# Fitting a nanobody to the strands and loops of a DUF3892 protein

This site on a DUF3892 domain-containing protein from Burkholderia posed a problem of mixed chemistry. Hydrophobic side chains lay beside glutamates and stretches of loop, so a binder had to cover greasy surface without stranding polar groups away from water.

Target sequence: MGARLTMAAIQQIRCIKRTGQSARHEAISHIGGISPSHGARWKMDIPYVISELEAGRREFFIVVDGQAAEVTVAETPDGHKYLKTTRDTATLDCLLCLPECL

Starting nanobody (VHH): QVQLQESGGGLVQAGGSLRLSCTTSGRTFDILRISWFRQAPGEEREFVGAISWVFGRTYYADSVKGRFTISRDNAKNTFYLQMNSLKTEDTAVYYCAAHNDAGYTDPEYVDYWGQGTQVTVSS

Predicted starting complex, target first:
Amino acid sequence: MGARLTMAAIQQIRCIKRTGQSARHEAISHIGGISPSHGARWKMDIPYVISELEAGRREFFIVVDGQAAEVTVAETPDGHKYLKTTRDTATLDCLLCLPECL
Amino acid sequence: QVQLQESGGGLVQAGGSLRLSCTTSGRTFDILRISWFRQAPGEEREFVGAISWVFGRTYYADSVKGRFTISRDNAKNTFYLQMNSLKTEDTAVYYCAAHNDAGYTDPEYVDYWGQGTQVTVSS
């Protein structure tokens, strides 16, 4: 019996690519990680990630202090969408703590 | 490298309830989803439901929706299948399964299987 894709794929973000020197979410151009089944590196741009999250096709998380945090789509007052995590605080964007993608 | 151990199977009358447990151990770093499958004699393993390891989101086969509930004990590496309103057609060996990244329900995408626990529903 062939596979049925009826559940969101789940991916851990392990790294980011930055643009510029901003300390805010707009400094992130890509997220990336490693496929556990194949060991292959993957990288996705932010607009694609947002599209996948909003469509329910993928879920993303990071690990902070040994605990998983969900990655969600947020929106500025101007209507610009960006990624945040459920562990972010007023002063800390946890995605920005990840190492640079190689 | 991941070990899965089911428990809680047994004999129960139709309309009754039973709770299965799945305890995980070993290298669980790569595991993103835990699923339950079942297999009746002479049939292939069929998907029952799943829970995402990280978020606790659940998914169920249509045949068990509303009757079965999957949950996780965050203090333990243990997952549960609560089975209510059991029917004789629920009789099967129930397997706990672990996946590392797929949203597929086909058994061939399972990375680790438990040994199974028998559930028998009598009329």
């Amino acid at each position: 019996m062939g596979a049925r894709l009826t559940m969101a794929a789940i991916q851990q973000i392990r790294c980011i690519k930055r643009t510029g020197q901003s300390a805010r979410h707009e400094a992130i151009s890509h997220i990336g990680g490693i496929s556990p089944s194949h060991g292959a590196r993957w990288k996705m741009d932010i607009p694609y990630v947002i599209s996948e999250l909003e469509a329910g096709r993928r879920e993303f998380f990071i690990v902070v202090d040994g605990q998983a945090a969900e990655v969600t789509v947020a929106e500025t007052p101007d209507g610009h969408k960006y990624l945040k995590t459920t562990r972010d605080t007023a002063t800390l964007d946890c995605l920005l703590c990840l190492p640079e993608c190689l | 490298q991941v070990q899965l151990q089911e428990s809680g199977g047994g004999l129960v009358q139709a309309g009754g309830s039973l709770r299965l447990s799945c305890t995980t151990s070993g290298r669980t770093f790569d595991i993103l989803r835990i699923s339950w499958f079942r297999q009746a004699p002479g049939e292939e393993r069929e998907f029952v439901g799943a829970i995402s390891w990280v978020f606790g989101r659940t998914y169920y086969a249509d045949s068990v929706k509303g009757r079965f509930t999957i949950s996780r004990d965050n203090a333990k590496n243990t997952f549960y299948l609560q089975m209510n309103s059991l029917k004789t057609e629920d009789t099967a060996v129930y397997y706990c399964a672990a996946h590392n990244d797929a949203g597929y329900t086909d058994p061939e995408y399972v990375d680790y299987w438990g040994q199974g626990t028998q559930v028998t529903v009598s009329s």

Every structure described here, and every gain or loss, was computed rather than measured. Numbering runs sequentially along each chain, not by an antibody scheme. All mutations were in the nanobody, and each round was built on and compared with the current lead, initially the starting design.

## The CDRs around target Met7, Ile10 and Phe61

Round 1 combined R33M, S52I and F55A. Arg33 had packed against target Met7 and Ile10 and hydrogen-bonded to the Ala8 backbone, Ser52 had grazed target Ile10, and Phe55 had covered target Glu59, Phe61 and Glu70. The variant ranked worse. It had no reliable pose, though removing both a hydrogen-bond donor and an aromatic ring was plausibly costly.

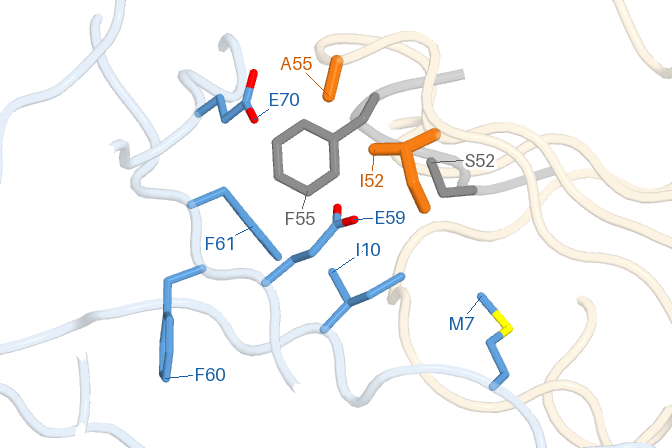
F55A and S52I near target Ile10, Glu59, Phe61 and Glu70, with old side chains gray, new ones orange and target residues blue. Dashes in these pictures mark polar contacts in a single prediction; the description keeps to bonds found in a majority of the models.

Round 2 brought N100Y, D101T and G103W into CDR3. Asn100 had rested on target Pro36, Asp101 had hydrogen-bonded to target Ser37, and Gly103 had paired its backbone with that of target Met7. The set underperformed in silico, and its placement was too uncertain to show why.

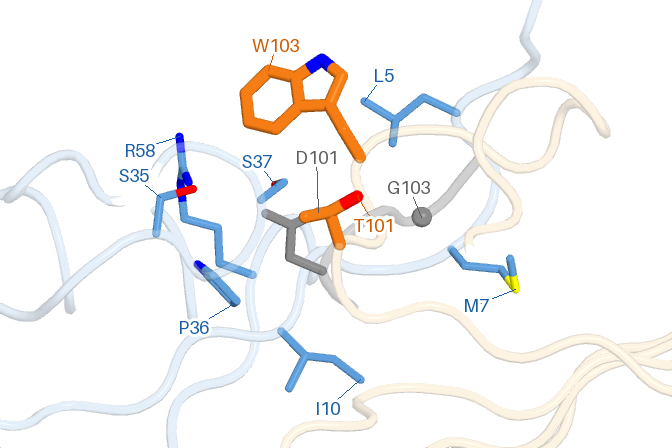
G103W and D101T, laid onto the earlier design's pose, near target Met7, Pro36 and Ser37.

Round 3 tried Y59K, Y104L and Y109F. Tyr59 had lain against target Met7, which Tyr104 only brushed, while Tyr109 had no lasting contact. Together they were predicted to weaken binding. No dependable pose emerged, but lysine may have been a poor neighbour for the nonpolar methionine.

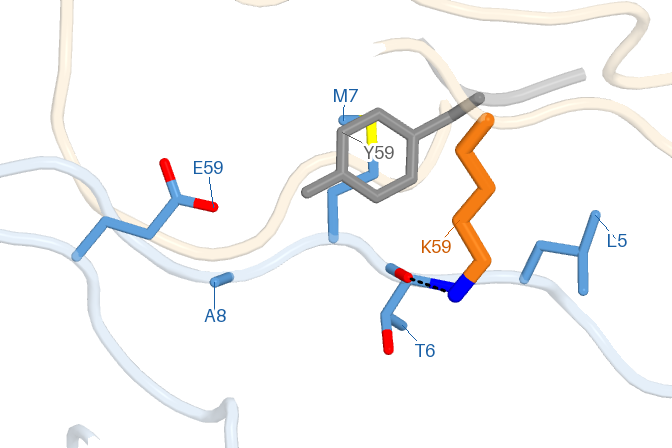
Y59K beside target Leu5, Met7 and Ala8.

In round 4, S52I, D101V and T105E replaced the serine near target Ile10, the aspartate bonded to target Ser37, and a threonine skimming target Arg4 and Met7. This design ranked below the current lead. Its unresolved geometry left the cause open.

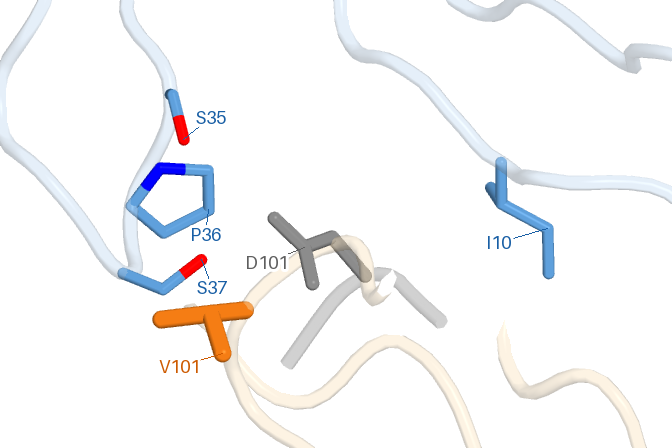
D101V, laid onto the earlier design's pose, near target Ile10, Pro36 and Ser37.

Round 5 made R33L, D106E and Y109Q. Of the old residues, only Arg33 had steadily engaged the target, at Met7, Ala8 and Ile10. Predicted binding weakened, and the complex could not be modelled with confidence. Leucine, like methionine earlier, could not supply arginine's side-chain hydrogen bond, which may have contributed.

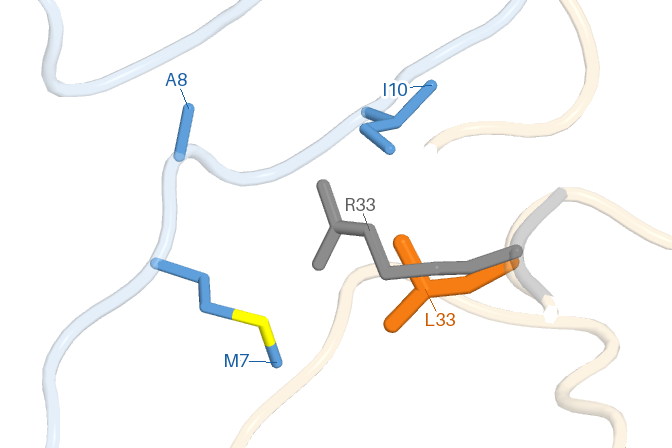
R33L beside target Met7, Ala8 and Ile10.

Round 6 introduced S52T, F55L and N100Q, altering the light touch on target Ile10, the ring over target Phe61 and the contact with target Pro36, respectively. The result ranked worse. Without a trustworthy pose, the effects could not be separated.

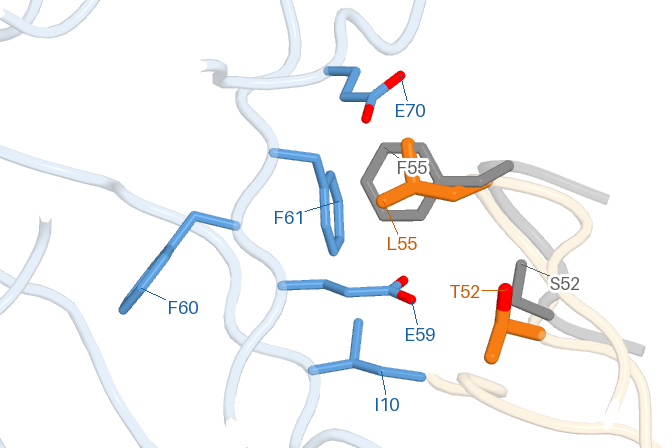
F55L and S52T near target Ile10, Glu59, Phe61 and Glu70.

Round 7 applied Y59L, G103F and Y104W to residues that had met target Met7 through packing, a backbone hydrogen bond and a glancing contact. The variant underperformed in silico, leaving the starting design as the current lead. Its placement was uncertain, so crowding by the larger CDR3 side chains was only a guess.

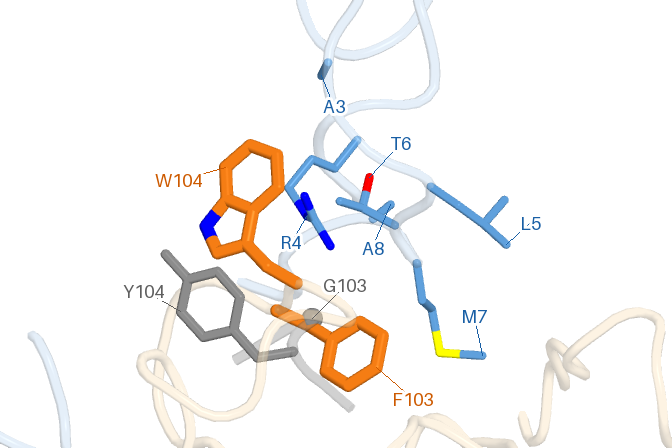
G103F and Y104W along target Ala3 to Ala8.

## The base of CDR3 and the tip of CDR2

Round 8 tested H99G alone, removing a histidine that had no stable contact with the target. It ranked far better and became the current lead. Gly99 merely grazed target Ser37, but the nanobody's Phe29 now packed against target Phe61, Val63 and Gln67, while Asp101 lost its hydrogen bond to target Ser37. The benefit was probably indirect: less bulk or more backbone freedom at the base of CDR3 may have let the loops settle differently.

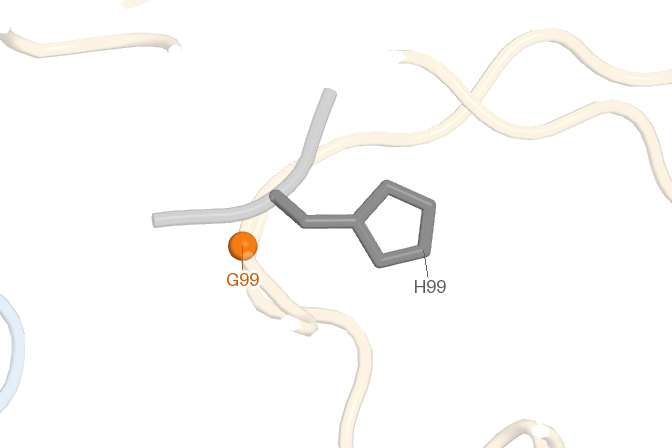
H99G, with no target residue close enough to be drawn.

Round 9 combined F55Y, T105S and D106G. Phe55 had lain against target Glu59, Phe60, Phe61 and Glu70. Thr105 had packed against target Leu5 and bonded to its backbone, and Asp106 had formed a salt bridge with target Arg4. The variant outperformed the current lead in silico and replaced it.

Tyr55 touched target Leu53, Glu59 and Glu70 and hydrogen-bonded to the backbone of target Phe60 and Val71. Ser105 kept threonine's contacts and added a backbone-to-backbone bond with target Leu5, while Gly106 gave up the salt bridge. Elsewhere, Ser52 and Arg57 gained hydrogen bonds to target Glu59 and Gly56, respectively, and some contacts lapsed, including that of Phe29 with target Phe61. Satisfying more of the target's backbone polar groups likely helped, although no mutation was isolated.

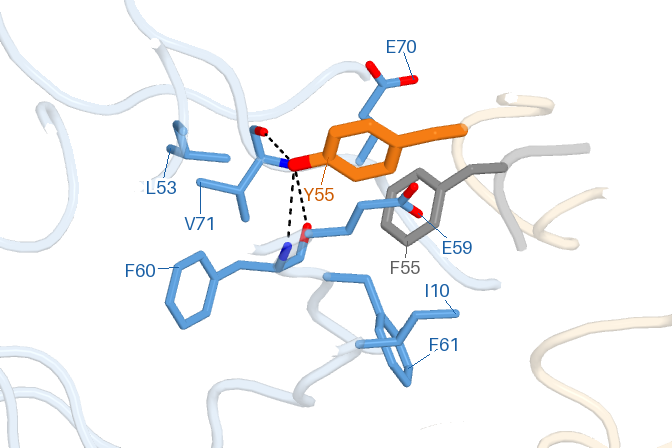
F55Y among target Leu53, Glu59, Phe60, Glu70 and Val71.

## The rim and the target's strands

Round 10 made Y104W, where the tyrosine had only brushed target Leu5 and Met7. It was predicted to weaken binding greatly. Trp104 leaned on target Arg4, but a backbone hydrogen bond between the nanobody's Asp101 and target Ile10 disappeared. The different ring may have shifted CDR3 out of register.

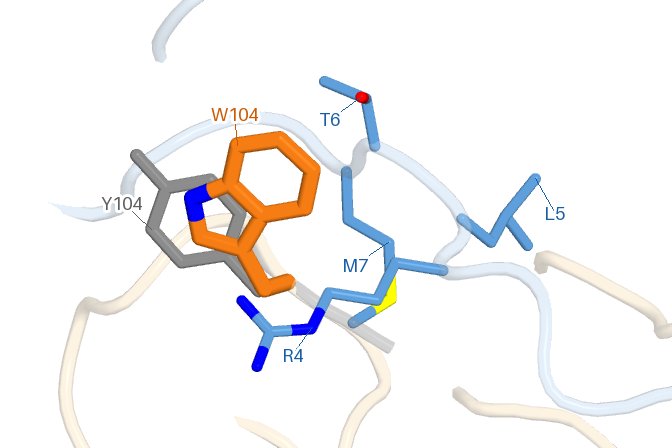
Y104W beside target Arg4, Leu5 and Met7.

Round 11 brought T28I, F29Q and W53R. Phe29 had contacted target Val63, Gly66, Gln67 and Ala68, whereas Thr28 and Trp53 had no steady partner on the target. The design ranked better, and all three mutations were carried forward. None of the new residues engaged the target consistently, so the contacts did not explain the gain. The Phe29 packing was evidently dispensable in this combination.

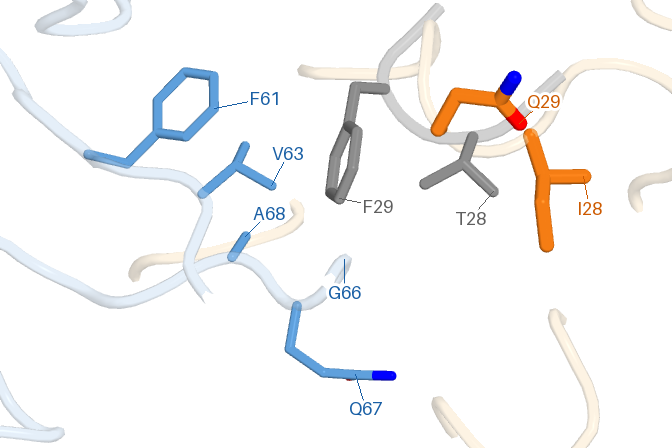
F29Q and T28I with target Val63, Gly66, Gln67 and Ala68.

In round 12, Y55W replaced the tyrosine that reached target Leu53 and bonded to the backbone of target Phe60 and Val71. It ranked far worse. Trp55 packed against target Ile10, Glu59, Phe61 and Glu70 and hydrogen-bonded to that Glu59, but the backbone bonds were gone. Neighbouring Val54 and Arg57 lost contacts, although Arg33 and Tyr59 gained some with target Glu59. The indole apparently could not substitute for a well-placed phenol hydroxyl.

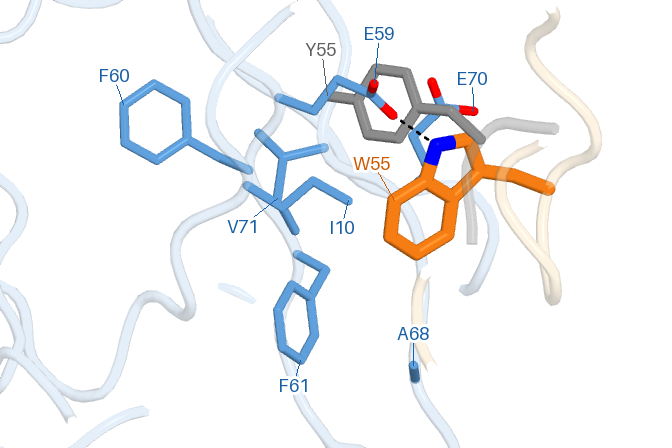
Y55W among target Ile10, Glu59, Phe60, Phe61, Glu70 and Val71.

## The target's N-terminal segment and neighbouring backbone

Round 13 tested S105G on the serine that packed against target Leu5 and hydrogen-bonded to its backbone. Binding was predicted to weaken. Gly105 only skimmed target Leu5 and Met7, and Asp101 lost its backbone bond to target Ile10. Losing the hydroxyl while adding flexibility probably loosened the pairing of the two chains.

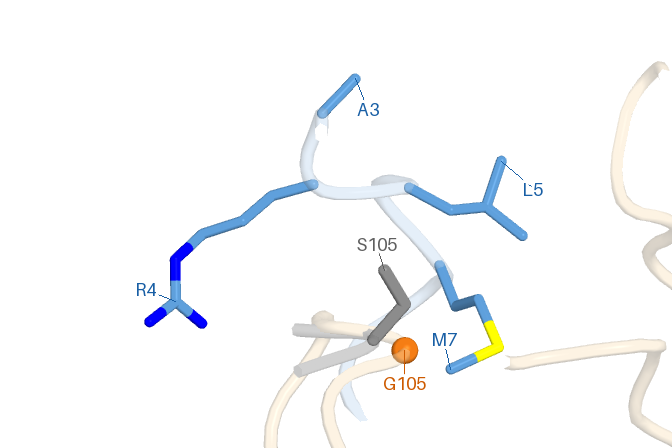
S105G near target Arg4, Leu5 and Met7.

Round 14 combined L32P, S105M and Y109I. Leu32 had sat against target Ile10 and Phe61, Ser105 had held target Leu5, and Tyr109 had grazed target Arg4. The variant underperformed in silico by a wide margin. Pro32 kept only target Ile10, Met105 lay along target Leu5, Thr6 and Met7 without hydrogen bonds, and Ile109 brushed target Met1. Tyr55 also lost target Leu53. The added nonpolar contact seemingly did not repay these losses, though no single mutation could be blamed.

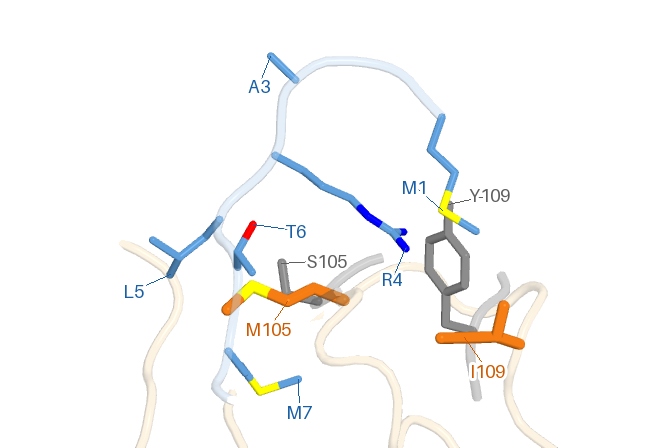
S105M and Y109I near target Met1, Arg4, Leu5, Thr6 and Met7.

Round 15 made G103Y at the glycine whose backbone bonded to target Met7. This ranked worse than the current lead. Tyr103 kept that bond and reached target Ala9, but framework Phe47 came off target Met7 and Asp101 lost its bond to target Ile10. A ring here may have displaced neighbouring residues, consistent with the earlier tryptophan and phenylalanine variants.

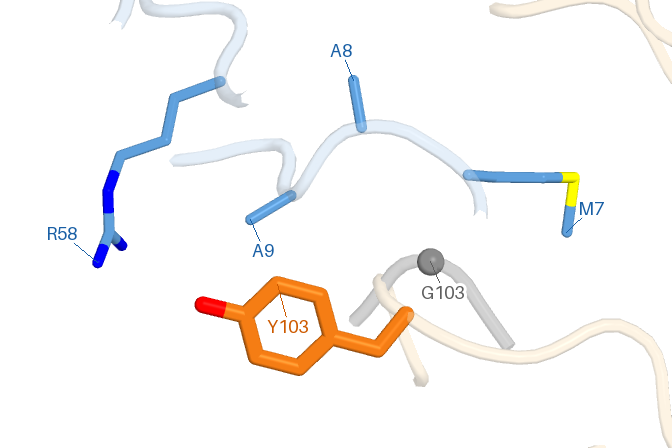
G103Y beside target Met7, Ala8 and Ala9.

Round 16 tried Y104I, replacing the tyrosine that lightly touched target Leu5 and Met7. Predicted binding fell sharply, and no reliable pose remained. Since both a larger ring and a smaller aliphatic group had fared poorly, Tyr104 may have supported the shape of CDR3, a role its sparse target contacts would not reveal.

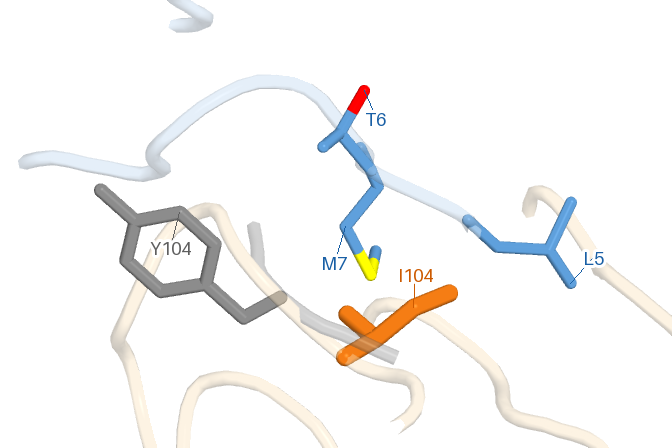
Y104I near target Leu5, Thr6 and Met7.

Round 17 joined I31V to the reversions Y55F and G106D. Ile31 and Gly106 had no persistent target contact, while Tyr55 had bonded to the backbone of target Phe60 and Val71. The design ranked far worse and could not be placed confidently. The missing hydroxyl was a reasonable suspect, but the other mutations could have contributed.

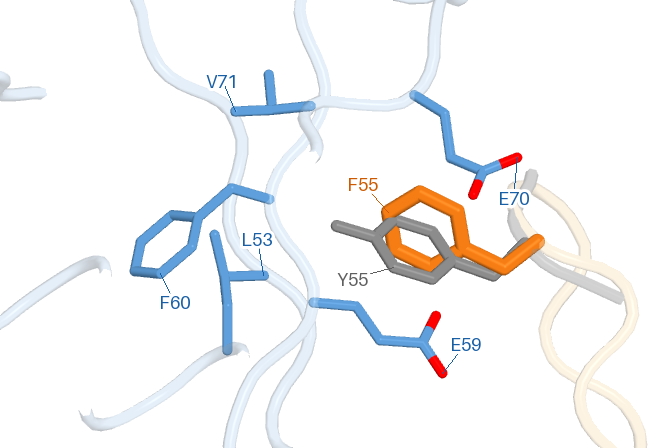
Y55F, laid onto the earlier design's pose, near target Leu53, Phe60 and Val71.

Round 18 introduced D101W, where the aspartate had paired its backbone with target Ile10. It underperformed heavily in silico. Trp101 preserved that bond and added no contact, while Val54 lost its packing against target Phe61. These small changes did not readily explain so large a drop.

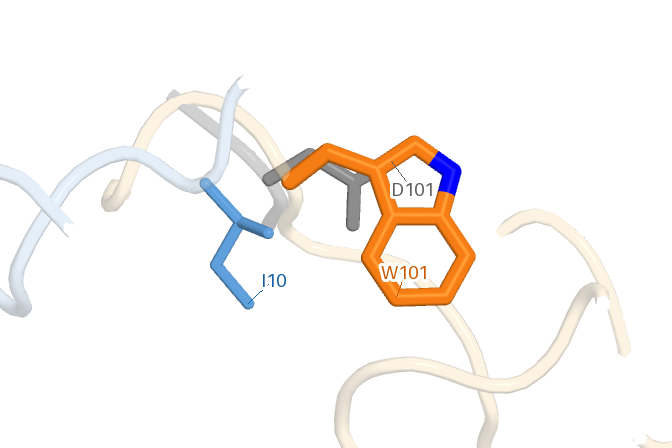
D101W beside target Ile10.

## The whole interface

The best design came from round 11 and carried T28I, F29Q, W53R, F55Y, H99G, T105S and D106G. It ranked far better than the start, and its interface was predicted with confidence.

Final sequence: QVQLQESGGGLVQAGGSLRLSCTTSGRIQDILRISWFRQAPGEEREFVGAISRVYGRTYYADSVKGRFTISRDNAKNTFYLQMNSLKTEDTAVYYCAAGNDAGYSGPEYVDYWGQGTQVTVSS

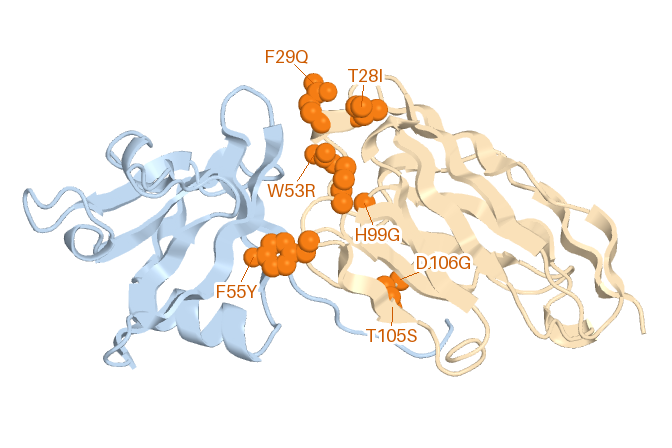
The final complex, with the target pale blue, the nanobody pale orange and side chains that differ from the start as orange spheres.

The predictions favored a binder that satisfied the target's backbone while covering its hydrophobic side chains. In CDR3, Asp101, Gly103 and Ser105 paired with the backbone of target Ile10, Met7 and Leu5, and Glu108 formed a salt bridge with target Arg4. That loop fared best with glycine at 99 and 103, aspartate at 101, tyrosine at 104 and a small hydroxyl side chain at 105.

Outside CDR3, the favored design used hydrophobic Leu32 and Val54 against target Phe61, aromatic Phe47 and Tyr59 over target Leu5 and Met7, and the long donor Arg33 to reach the backbone of target Ala8. Ser52 and Arg57 met target Glu59, while position 55 preferred tyrosine, bonded to the backbone of target Phe60 and Val71. The predictions argued against tryptophan at 55, bulky rings at 101 or 103, replacing Tyr104, and trading hydrogen bonds to the target's backbone for extra nonpolar contact.